# Tuning an antibody against a Brevibacillus DUF3906 protein

The target is a DUF3906 family protein from Brevibacillus.

Target sequence: MFLYKVEIVTVENESFAAIVLAESDEKAFSYAESQFRRQLLTPPAIKEISVVEKKYVEKGKGYILETR

Starting antibody Fv, numbered sequentially along each chain: VH: QVQLVQSGAEVKKPGASVKVSCKASGYTFTAYAIHWVRQAPGQGLEWMGTIFVSSGSTNYAQKFQGRVSMTRDTSTSTVYMELSSLRYEDTAVYYCARDLVVRRGNKLTLMLNILEYWGQGTLVTVSS VL: QSVLTQPASVSGSPGQSITISCTGTSSDIGRYNSVSWYQQHPGKAPKLMIYEVSKRPSGVSSRFSGSKSGNTASLTISGLQAEDEADYYCFSETSSGINVFGGGTKLTVL

The two are predicted to dock like this:
């Protein structure tokens, strides 16, 4: 089980960071796409999805996300 | 190892519907989108639409809105494209295709709308 | 409806270089760096040759290269060989989040 940082880029070049728990890189694509559609009222079309980082799940692990 | 295997050729009458299947193997089915592309005899390639397998979400070309339905069955790793109200001009080979995945440095990137793997094609003939 | 314009046919001799153009608009080719190119031999499914304007997937010969200038993408095949005789299609996103193929170009090797 890994804590994933996933980047979603839309066809209009908007970038989103998704944080998901997944057992594999391919599952991280799946979960990030599903969460993107569930959490946005009118989700824009996706151009690409990238696994940027992953970490084993354990206490004290996390990501620093720069806000814009 | 990635394979997309489509159902066999079909002959239909005008006004009927056709449902073409595309069975995926060699990868995690739910991680990718599947596109449908058709080619009429002697003509070019025509993009019909995309289904995102995980969510079931679809995008269709405007030309096919209202006549096309793309669905999936995760238990059989199969995508379906159904085209209704068939016309003579719907005679074509229908292809399914999967998106490209590449590694860019430390990133693994799913490139939507870049068609790396293709099925063998399914001929649908519409005649009276 | 968006249309990508390709020449209907091009020809070249073995060993030459040829270029196939794909002209769109500022809303597709001119806006996005998503152009891909597909090769199709008779009776076969298309094969991805170029993606993101100029990148080659694994297993594609370096004789194939791609570029873009303004609203026109180009596929260049150097060192032309008999097996390069095929149909070639460009493919791009549009501003609507929809995709479109070019009309296709038949390459003849003389």
């Amino acid at each position: 089980m890994f804590l994933y940082k996933v980047e979603i880029v839309t066809v209009e070049n908007e970038s989103f960071a998704a944080i998901v728990l997944a057992e594999s890189d391919e599952k991280a694509f799946s979960y990030a796409e599903s969460q993107f559609r569930r959490q946005l009222l009118t989700p824009p079309a996706i151009k690409e999805i990238s696994v940027v980082e992953k970490k084993y799940v354990e206490k004290g692990k996390g990501y620093i996300l720069e806000t814009r | 190892q990635v394979q997309l295997v489509q159902s066999g050729a079909e002959v239909k009458k005008p006004g009927a519907s056709v449902k073409v299947s595309c069975k995926a193997s060699g990868y995690t089915f739910t991680a990718y989108a599947i596109h449908w592309v058709r080619q009429a005899p002697g003509q070019g390639l025509e993009w019909m639409g995309t289904i995102f397998v995980s969510s079931g979400s679809t995008n269709y070309a405007q030309k096919f809105q209202g006549r096309v339905s793309m669905t999936r069955d995760t238990s059989t790793s199969t995508v379906y494209m159904e085209l209704s109200s068939l016309r003579y001009e719907d005679t074509a080979v229908y292809y399914c295709a999967r998106d490209l995945v590449v590694r860019r440095g430390n990133k693994l990137t799913l490139m939507l709308n870049i068609l790396e793997y293709w099925g063998q094609g399914t001929l649908v003939t519409v005649s009276s | 409806q968006s249309v990508l314009t390709q020449p209907a046919s091009v020809s070249g001799s073995p060993g030459q270089s040829i270029t196939i153009s794909c002209t769109g608009t500022s809303s597709d080719i001119g806006r996005y760096n998503s152009v891909s190119w597909y090769q199709q031999h008779p009776g076969k499914a298309p094969k991805l040759m170029i993606y993101e304007v100029s990148k080659r997937p694994s297993g594609v010969s370096s004789r194939f290269s791609g570029s873009k200038s303004g609203n026109t993408a180009s596929l260049t095949i150097s060192g032309l060989q008999a097996e390069d005789e095929a149909d070639y299609y460009c493919f791009s996103e549009t501003s609507s989040g929809i995709n479109v193929f070019g009309g296709g170009t038949k390459l003849t090797v003389l």

All structures and changes in binding described here come from computation, not measurement.

## 1. What does heavy S54H do beside a target helix?

Heavy S54, in CDR-H2, rests against the target's S30 and hydrogen bonds to both S30 and S34. Swapping it for histidine is predicted to leave stability about the same, so the starting antibody remains the working design.

The histidine still touches S30, but the serine's hydrogen bonds disappear, as does one from the heavy S55 backbone to target E33. These bonds may contribute little overall.

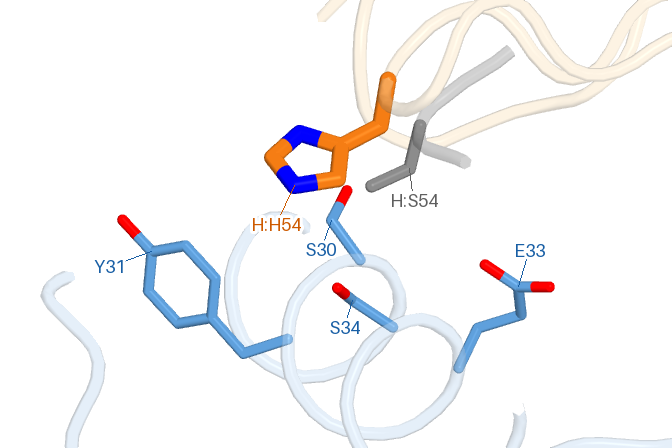
Heavy S54H, with the old side chain in gray, the new one in orange, and target residues S30, Y31, E33 and S34 in blue. Throughout, dashed lines are the polar contacts of just the one model drawn; the discussion ignores those that don't recur across predictions.

## 2. How does heavy T109I sit on the target's strand?

In CDR-H3, heavy T109 lies against target E48 and hydrogen bonds to target S50. Isoleucine is predicted to destabilize the complex strongly, and the threonine stays.

The new side chain touches both residues but has no hydroxyl to offer S50. The salt bridge between heavy R104 and target E48 also goes. The mutant gains contacts with target K27 and V11 elsewhere, but these apparently cannot replace the polar interactions.

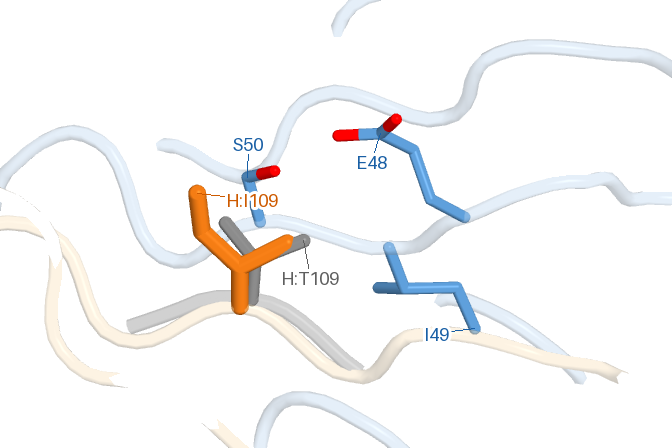
Heavy T109I beside target E48, I49 and S50.

## 3. What comes of a larger side chain in heavy M111W?

Heavy M111, also in CDR-H3, only grazes the target's K47 and E48. With tryptophan here, the prediction is a much less stable complex, so the mutation is dropped.

The mutant has no reliable modelled pose, leaving the cause open. One possibility is that the rigid, bulky ring disturbs a loop that accommodates flexible methionine.

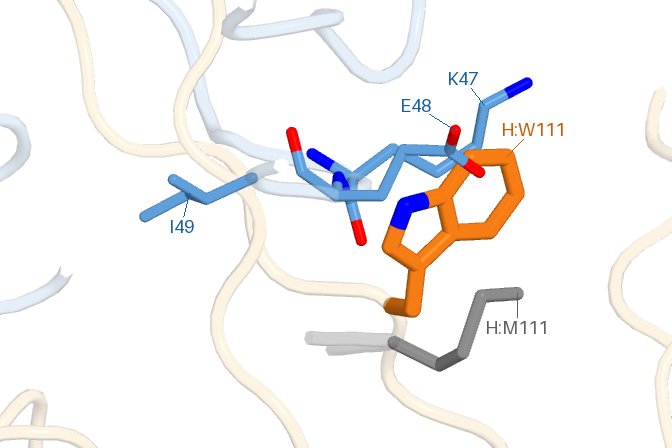
Heavy M111W overlaid on the working design's pose, with target K47, E48 and I49.

## 4. How does polarity play out in heavy L108Q?

The side chain of heavy L108 in CDR-H3 nestles against target D25 and F29, while its backbone hydrogen bonds to that of target V51. Glutamine is predicted to destabilize the complex severely and is not kept.

Where this mutant sits is uncertain, so its contacts offer no explanation. Chemically, a polar amide is probably a poor substitute for leucine against the aromatic ring of F29.

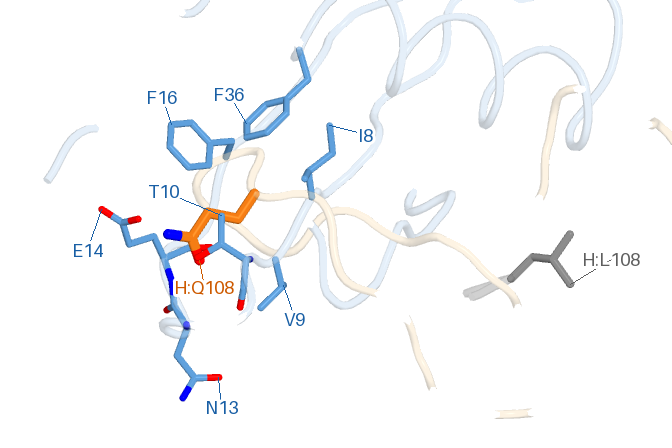
Heavy L108Q superimposed on the working design's pose, with target residues including I8, V9, F16 and F36.

## 5. Does the position of a branch matter in heavy L110I?

Heavy L110 touches the target's F29 and I49, and pairs with I49 backbone to backbone. Although isoleucine has the same atoms, the mutation is predicted to destabilize the complex greatly. Leucine remains.

No dependable binding geometry emerges. Isoleucine branches closer to the backbone, which might hinder the pairing or spoil the fit against F29.

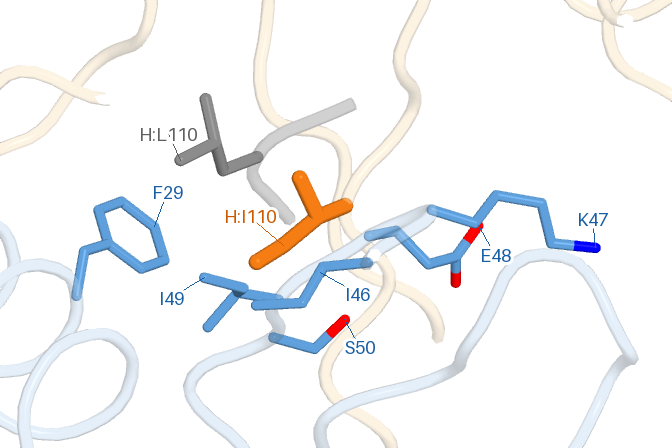
Heavy L110I placed on the working design's pose, with target F29 and I46 through S50.

## 6. What follows from removing a charge with heavy K107T?

Heavy K107 in CDR-H3 forms a salt bridge with target E7 and lies across target S50 and V52. A large predicted loss of stability follows the change to threonine, so the working design keeps its lysine.

The mutant cannot be placed with confidence. Still, a short, neutral side chain cannot make that salt bridge, and it probably covers less of the strand.

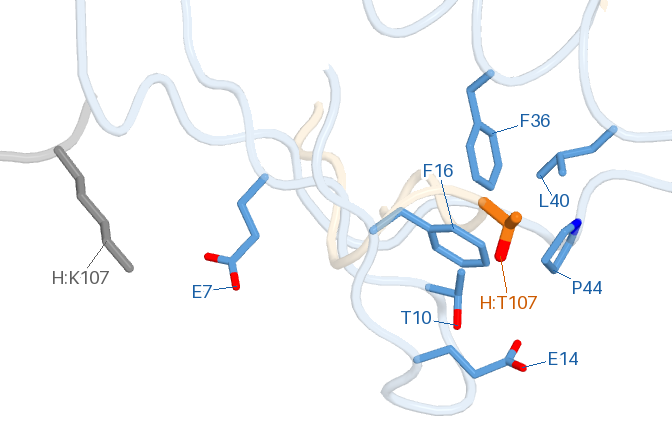
Heavy K107T overlaid on the working design's pose, with target residues including E7, T10 and E14.

## 7. Does light S96G make itself felt at the interface?

Light S96, in CDR-L3, has no consistent contact with the target. Glycine here is predicted to stabilize the complex, and this mutant becomes the working design.

The glycine just brushes target E12 and A45, while heavy T28 picks up a contact with target K27. Such small changes do not clearly explain the gain. Glycine's backbone freedom may let the loop settle more comfortably.

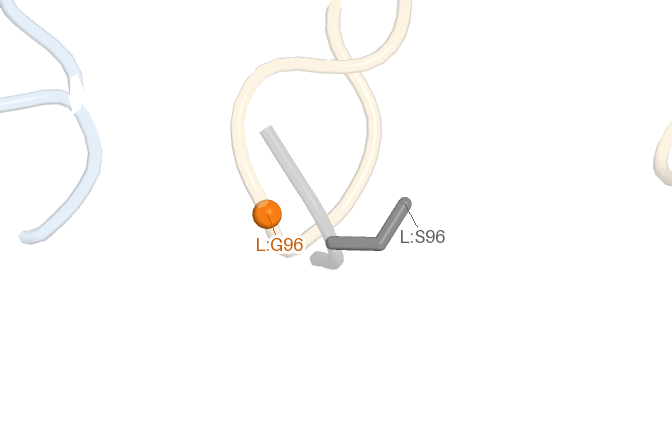
Light S96G, with no target residue near enough to be drawn.

## 8. How does the helix respond to heavy S54D?

Heavy S54 still hydrogen bonds to the target's S30 and S34. Putting aspartate in its place is predicted to destabilize the complex sharply, and the mutation is set aside.

There is no trustworthy pose to inspect. Because the larger histidine is tolerated without those hydrogen bonds, negative charge is a likelier cause than size or lost bonds, especially with target E33 nearby.

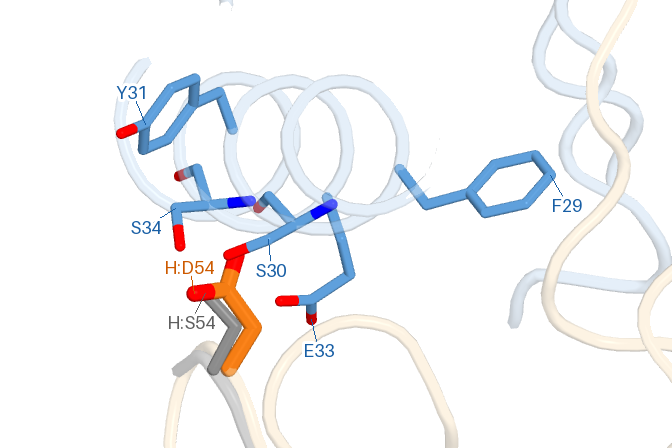
Heavy S54D laid over the working design's pose, with target F29, S30, Y31, E33 and S34.

## 9. What does heavy D99G change at the base of CDR-H3?

Heavy D99 makes no lasting contact with the target. Its replacement by glycine is predicted to stabilize the complex, so it joins light S96G in the working design.

The glycine has no steady contact either, but other residues shift. Light Y32 now meets target V11 and E12, while heavy V101 loses its contact with target F29 and heavy L110 its packing against target I49. The benefit seems indirect, perhaps from a more adaptable loop or less negative charge facing an acidic surface.

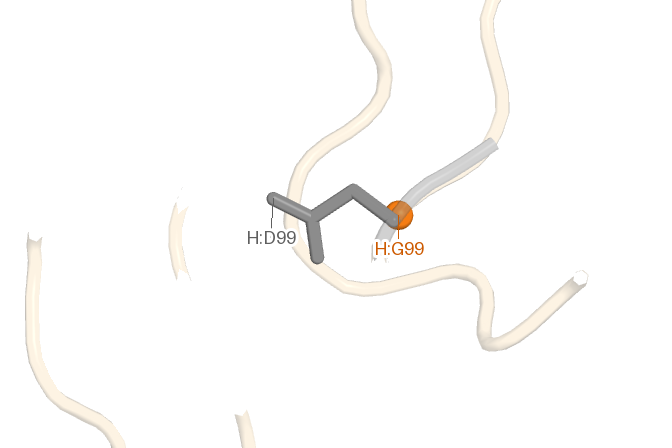
Heavy D99G, with no target residue within drawing range.

## 10. What happens when light G97R adds a side chain?

Light G97 in CDR-L3 makes only glancing contact with target A45. The complex is predicted to be less stable with arginine, and glycine is retained.

The arginine does lean on A45, but it also brings its positive charge close to target R37, and light Y32 loses its packing against target E12. Repulsion plausibly outweighs the added contact.

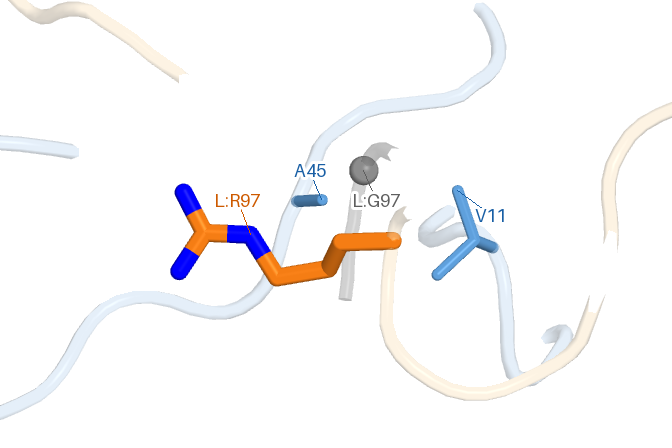
Light G97R near target V11 and A45.

## 11. How does an aromatic ring fare in heavy L108F?

This mutation keeps heavy position 108 hydrophobic, where leucine meets target D25 and F29 and pairs with the V51 backbone. Phenylalanine is predicted to destabilize the complex substantially, so leucine stays.

The new residue keeps all those partners, though light Y32 no longer rests against target V11 and E12. The ring may nudge the antibody out of position. Together with the glutamine result, this suggests that the site needs leucine's shape as well as its hydrophobicity.

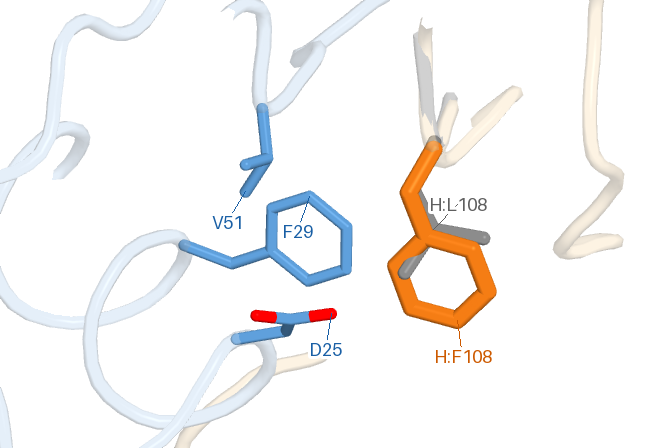
Heavy L108F with target D25, F29 and V51.

## 12. What does heavy S55D do between opposite charges?

Heavy S55 in CDR-H2 hydrogen bonds to target E33 through both its backbone and its side chain, and touches target R37. Predicted stability falls steeply with aspartate, which is not carried forward.

The aspartate forms a salt bridge with R37, and heavy S57 gains a hydrogen bond to the same arginine. However, the new charge sits close to E33, heavy S54 loses its hydrogen bonds to target S30, and heavy A31 leaves target F29. Repulsion from E33 probably costs more than the salt bridge returns.

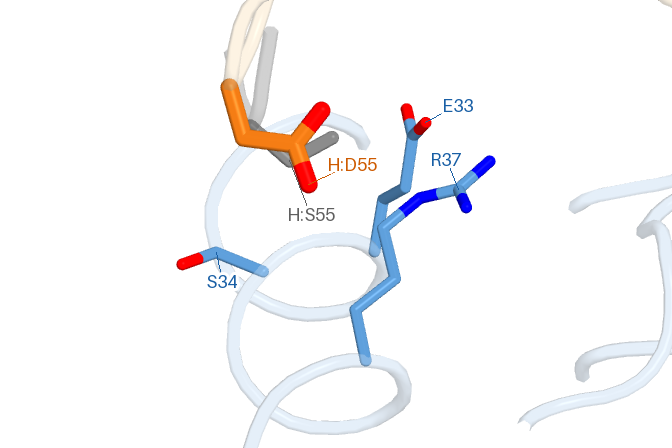
Heavy S55D alongside target E33, S34 and R37.

## 13. What is the effect of removing a hydroxyl with heavy S54A?

Heavy S54 lies against target S30 and hydrogen bonds to S30 and S34. Alanine is predicted neither to stabilize nor to destabilize the complex appreciably, and the working design is unchanged.

The contact with S30 survives without the hydrogen bonds. As with histidine, the bonds look dispensable, which supports charge as the trouble with aspartate.

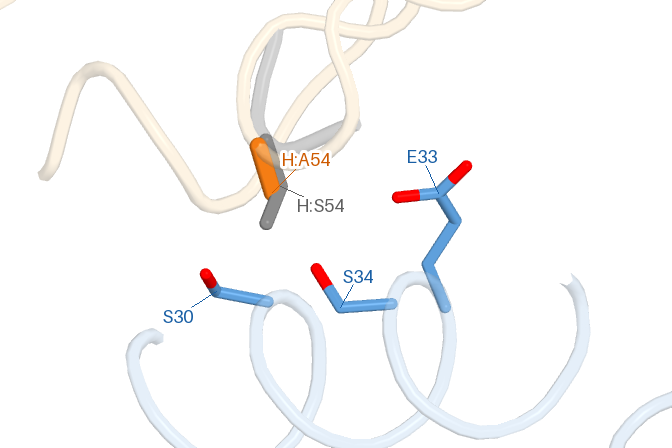
Heavy S54A next to target S30, E33 and S34.

## 14. How does an amide compare with a ring in heavy F52N?

Heavy F52 in CDR-H2 presses against target E33. Asparagine is predicted to destabilize the complex, so the ring stays.

The smaller residue still reaches E33, but contacts loosen elsewhere. Heavy L112 parts from target I49, and light Y32 loses its contact with target V11 and its hydrogen bond to target E12. The ring's bulk may help hold the antibody in position.

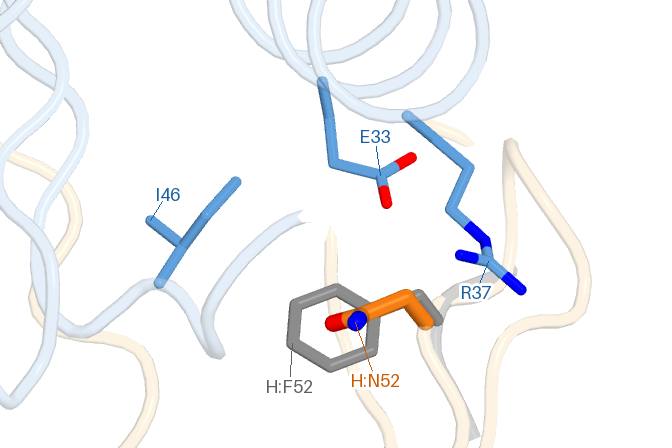
Heavy F52N with target E33, R37 and I46.

## 15. What does an extra methyl group do in heavy S57T?

In the working design, heavy S57 of CDR-H2 sits against target R37. Threonine leaves the predicted stability essentially level and is not adopted.

It makes the same contact, suggesting that the methyl group has room but finds nothing more to hold.

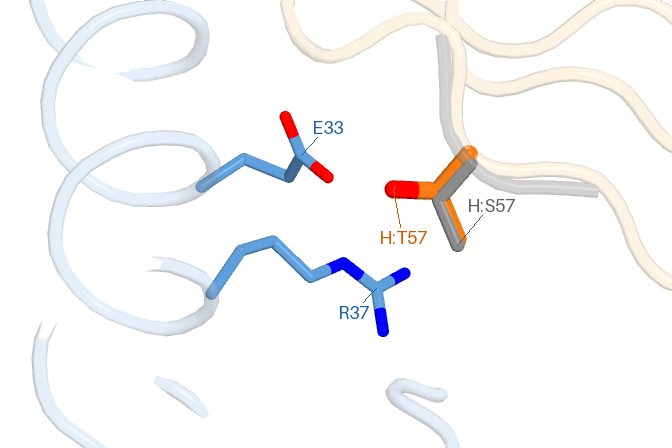
Heavy S57T beside target E33 and R37.

## 16. How does the strand take to heavy L112I?

Heavy L112 in CDR-H3 touches target I46, K47 and I49, and its backbone hydrogen bonds to that of K47. Isoleucine is predicted to stabilize the complex and enters the working design.

It keeps the backbone bond and the contacts with I46 and K47 but gives up I49, so contacts alone do not explain the gain. Isoleucine's preference for extended backbones may help here. The opposite result for the same swap at heavy 110 suggests that local fit decides.

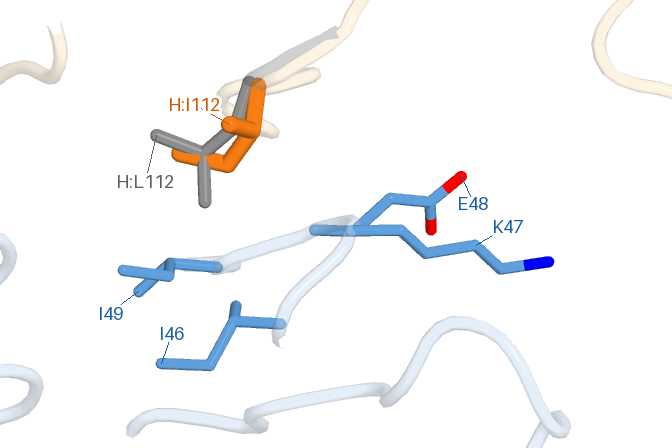
Heavy L112I with target I46, K47, E48 and I49.

## The resulting antibody

The best design combines heavy D99G/L112I with light S96G. It is predicted to form a far more stable complex than the starting antibody, and its interface is modelled with confidence.

Final sequence: VH: QVQLVQSGAEVKKPGASVKVSCKASGYTFTAYAIHWVRQAPGQGLEWMGTIFVSSGSTNYAQKFQGRVSMTRDTSTSTVYMELSSLRYEDTAVYYCARGLVVRRGNKLTLMINILEYWGQGTLVTVSS VL: QSVLTQPASVSGSPGQSITISCTGTSSDIGRYNSVSWYQQHPGKAPKLMIYEVSKRPSGVSSRFSGSKSGNTASLTISGLQAEDEADYYCFSETSGGINVFGGGTKLTVL

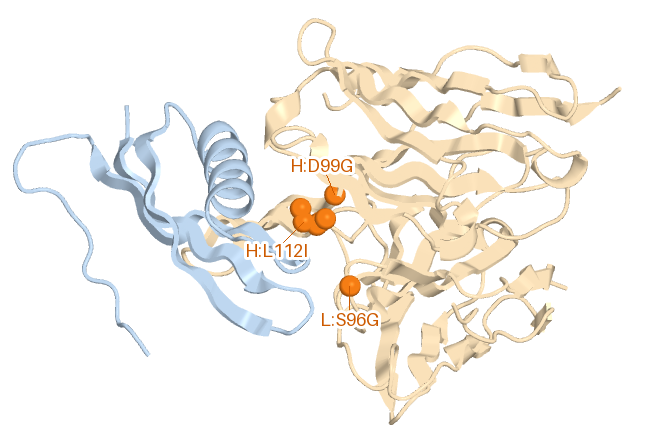
The whole final complex, with the target in pale blue, the antibody in pale orange, and heavy D99G/L112I and light S96G as orange spheres.

## What this target wants from a binder

The predictions favor a CDR-H3 that runs along the target's strand, with heavy positions 108, 110 and 112 pairing with the backbones of target V51, I49 and K47. Among the side chains tried, leucine is preferred at heavy 108 and 110, against target F29, and isoleucine at heavy 112. Polar partners accompany them: heavy K107 for target E7, heavy T109 for target S50, and heavy R104, never itself mutated, for target E48.

Along the helix, the predictions favor an aromatic ring at heavy 52 and a small, neutral hydrogen bond donor at heavy 55, both facing target E33. Heavy 54 accepts serine, alanine or histidine, and heavy 57 serine or threonine. Heavy T28 and Y32 hydrogen bond to target E26, and light R31 and Y32 engage target E12, though no mutant tests these directly. Away from the main contacts, glycine is favored at heavy 99 and light 96.

The changes to avoid are aspartate at heavy 54 or 55 near target E33, arginine at light 97 near target R37, and large rings at heavy 108 or 111. More broadly, every mutation tried from heavy 107 through 111 is predicted to destabilize the complex strongly, so the predictions favor keeping that stretch intact.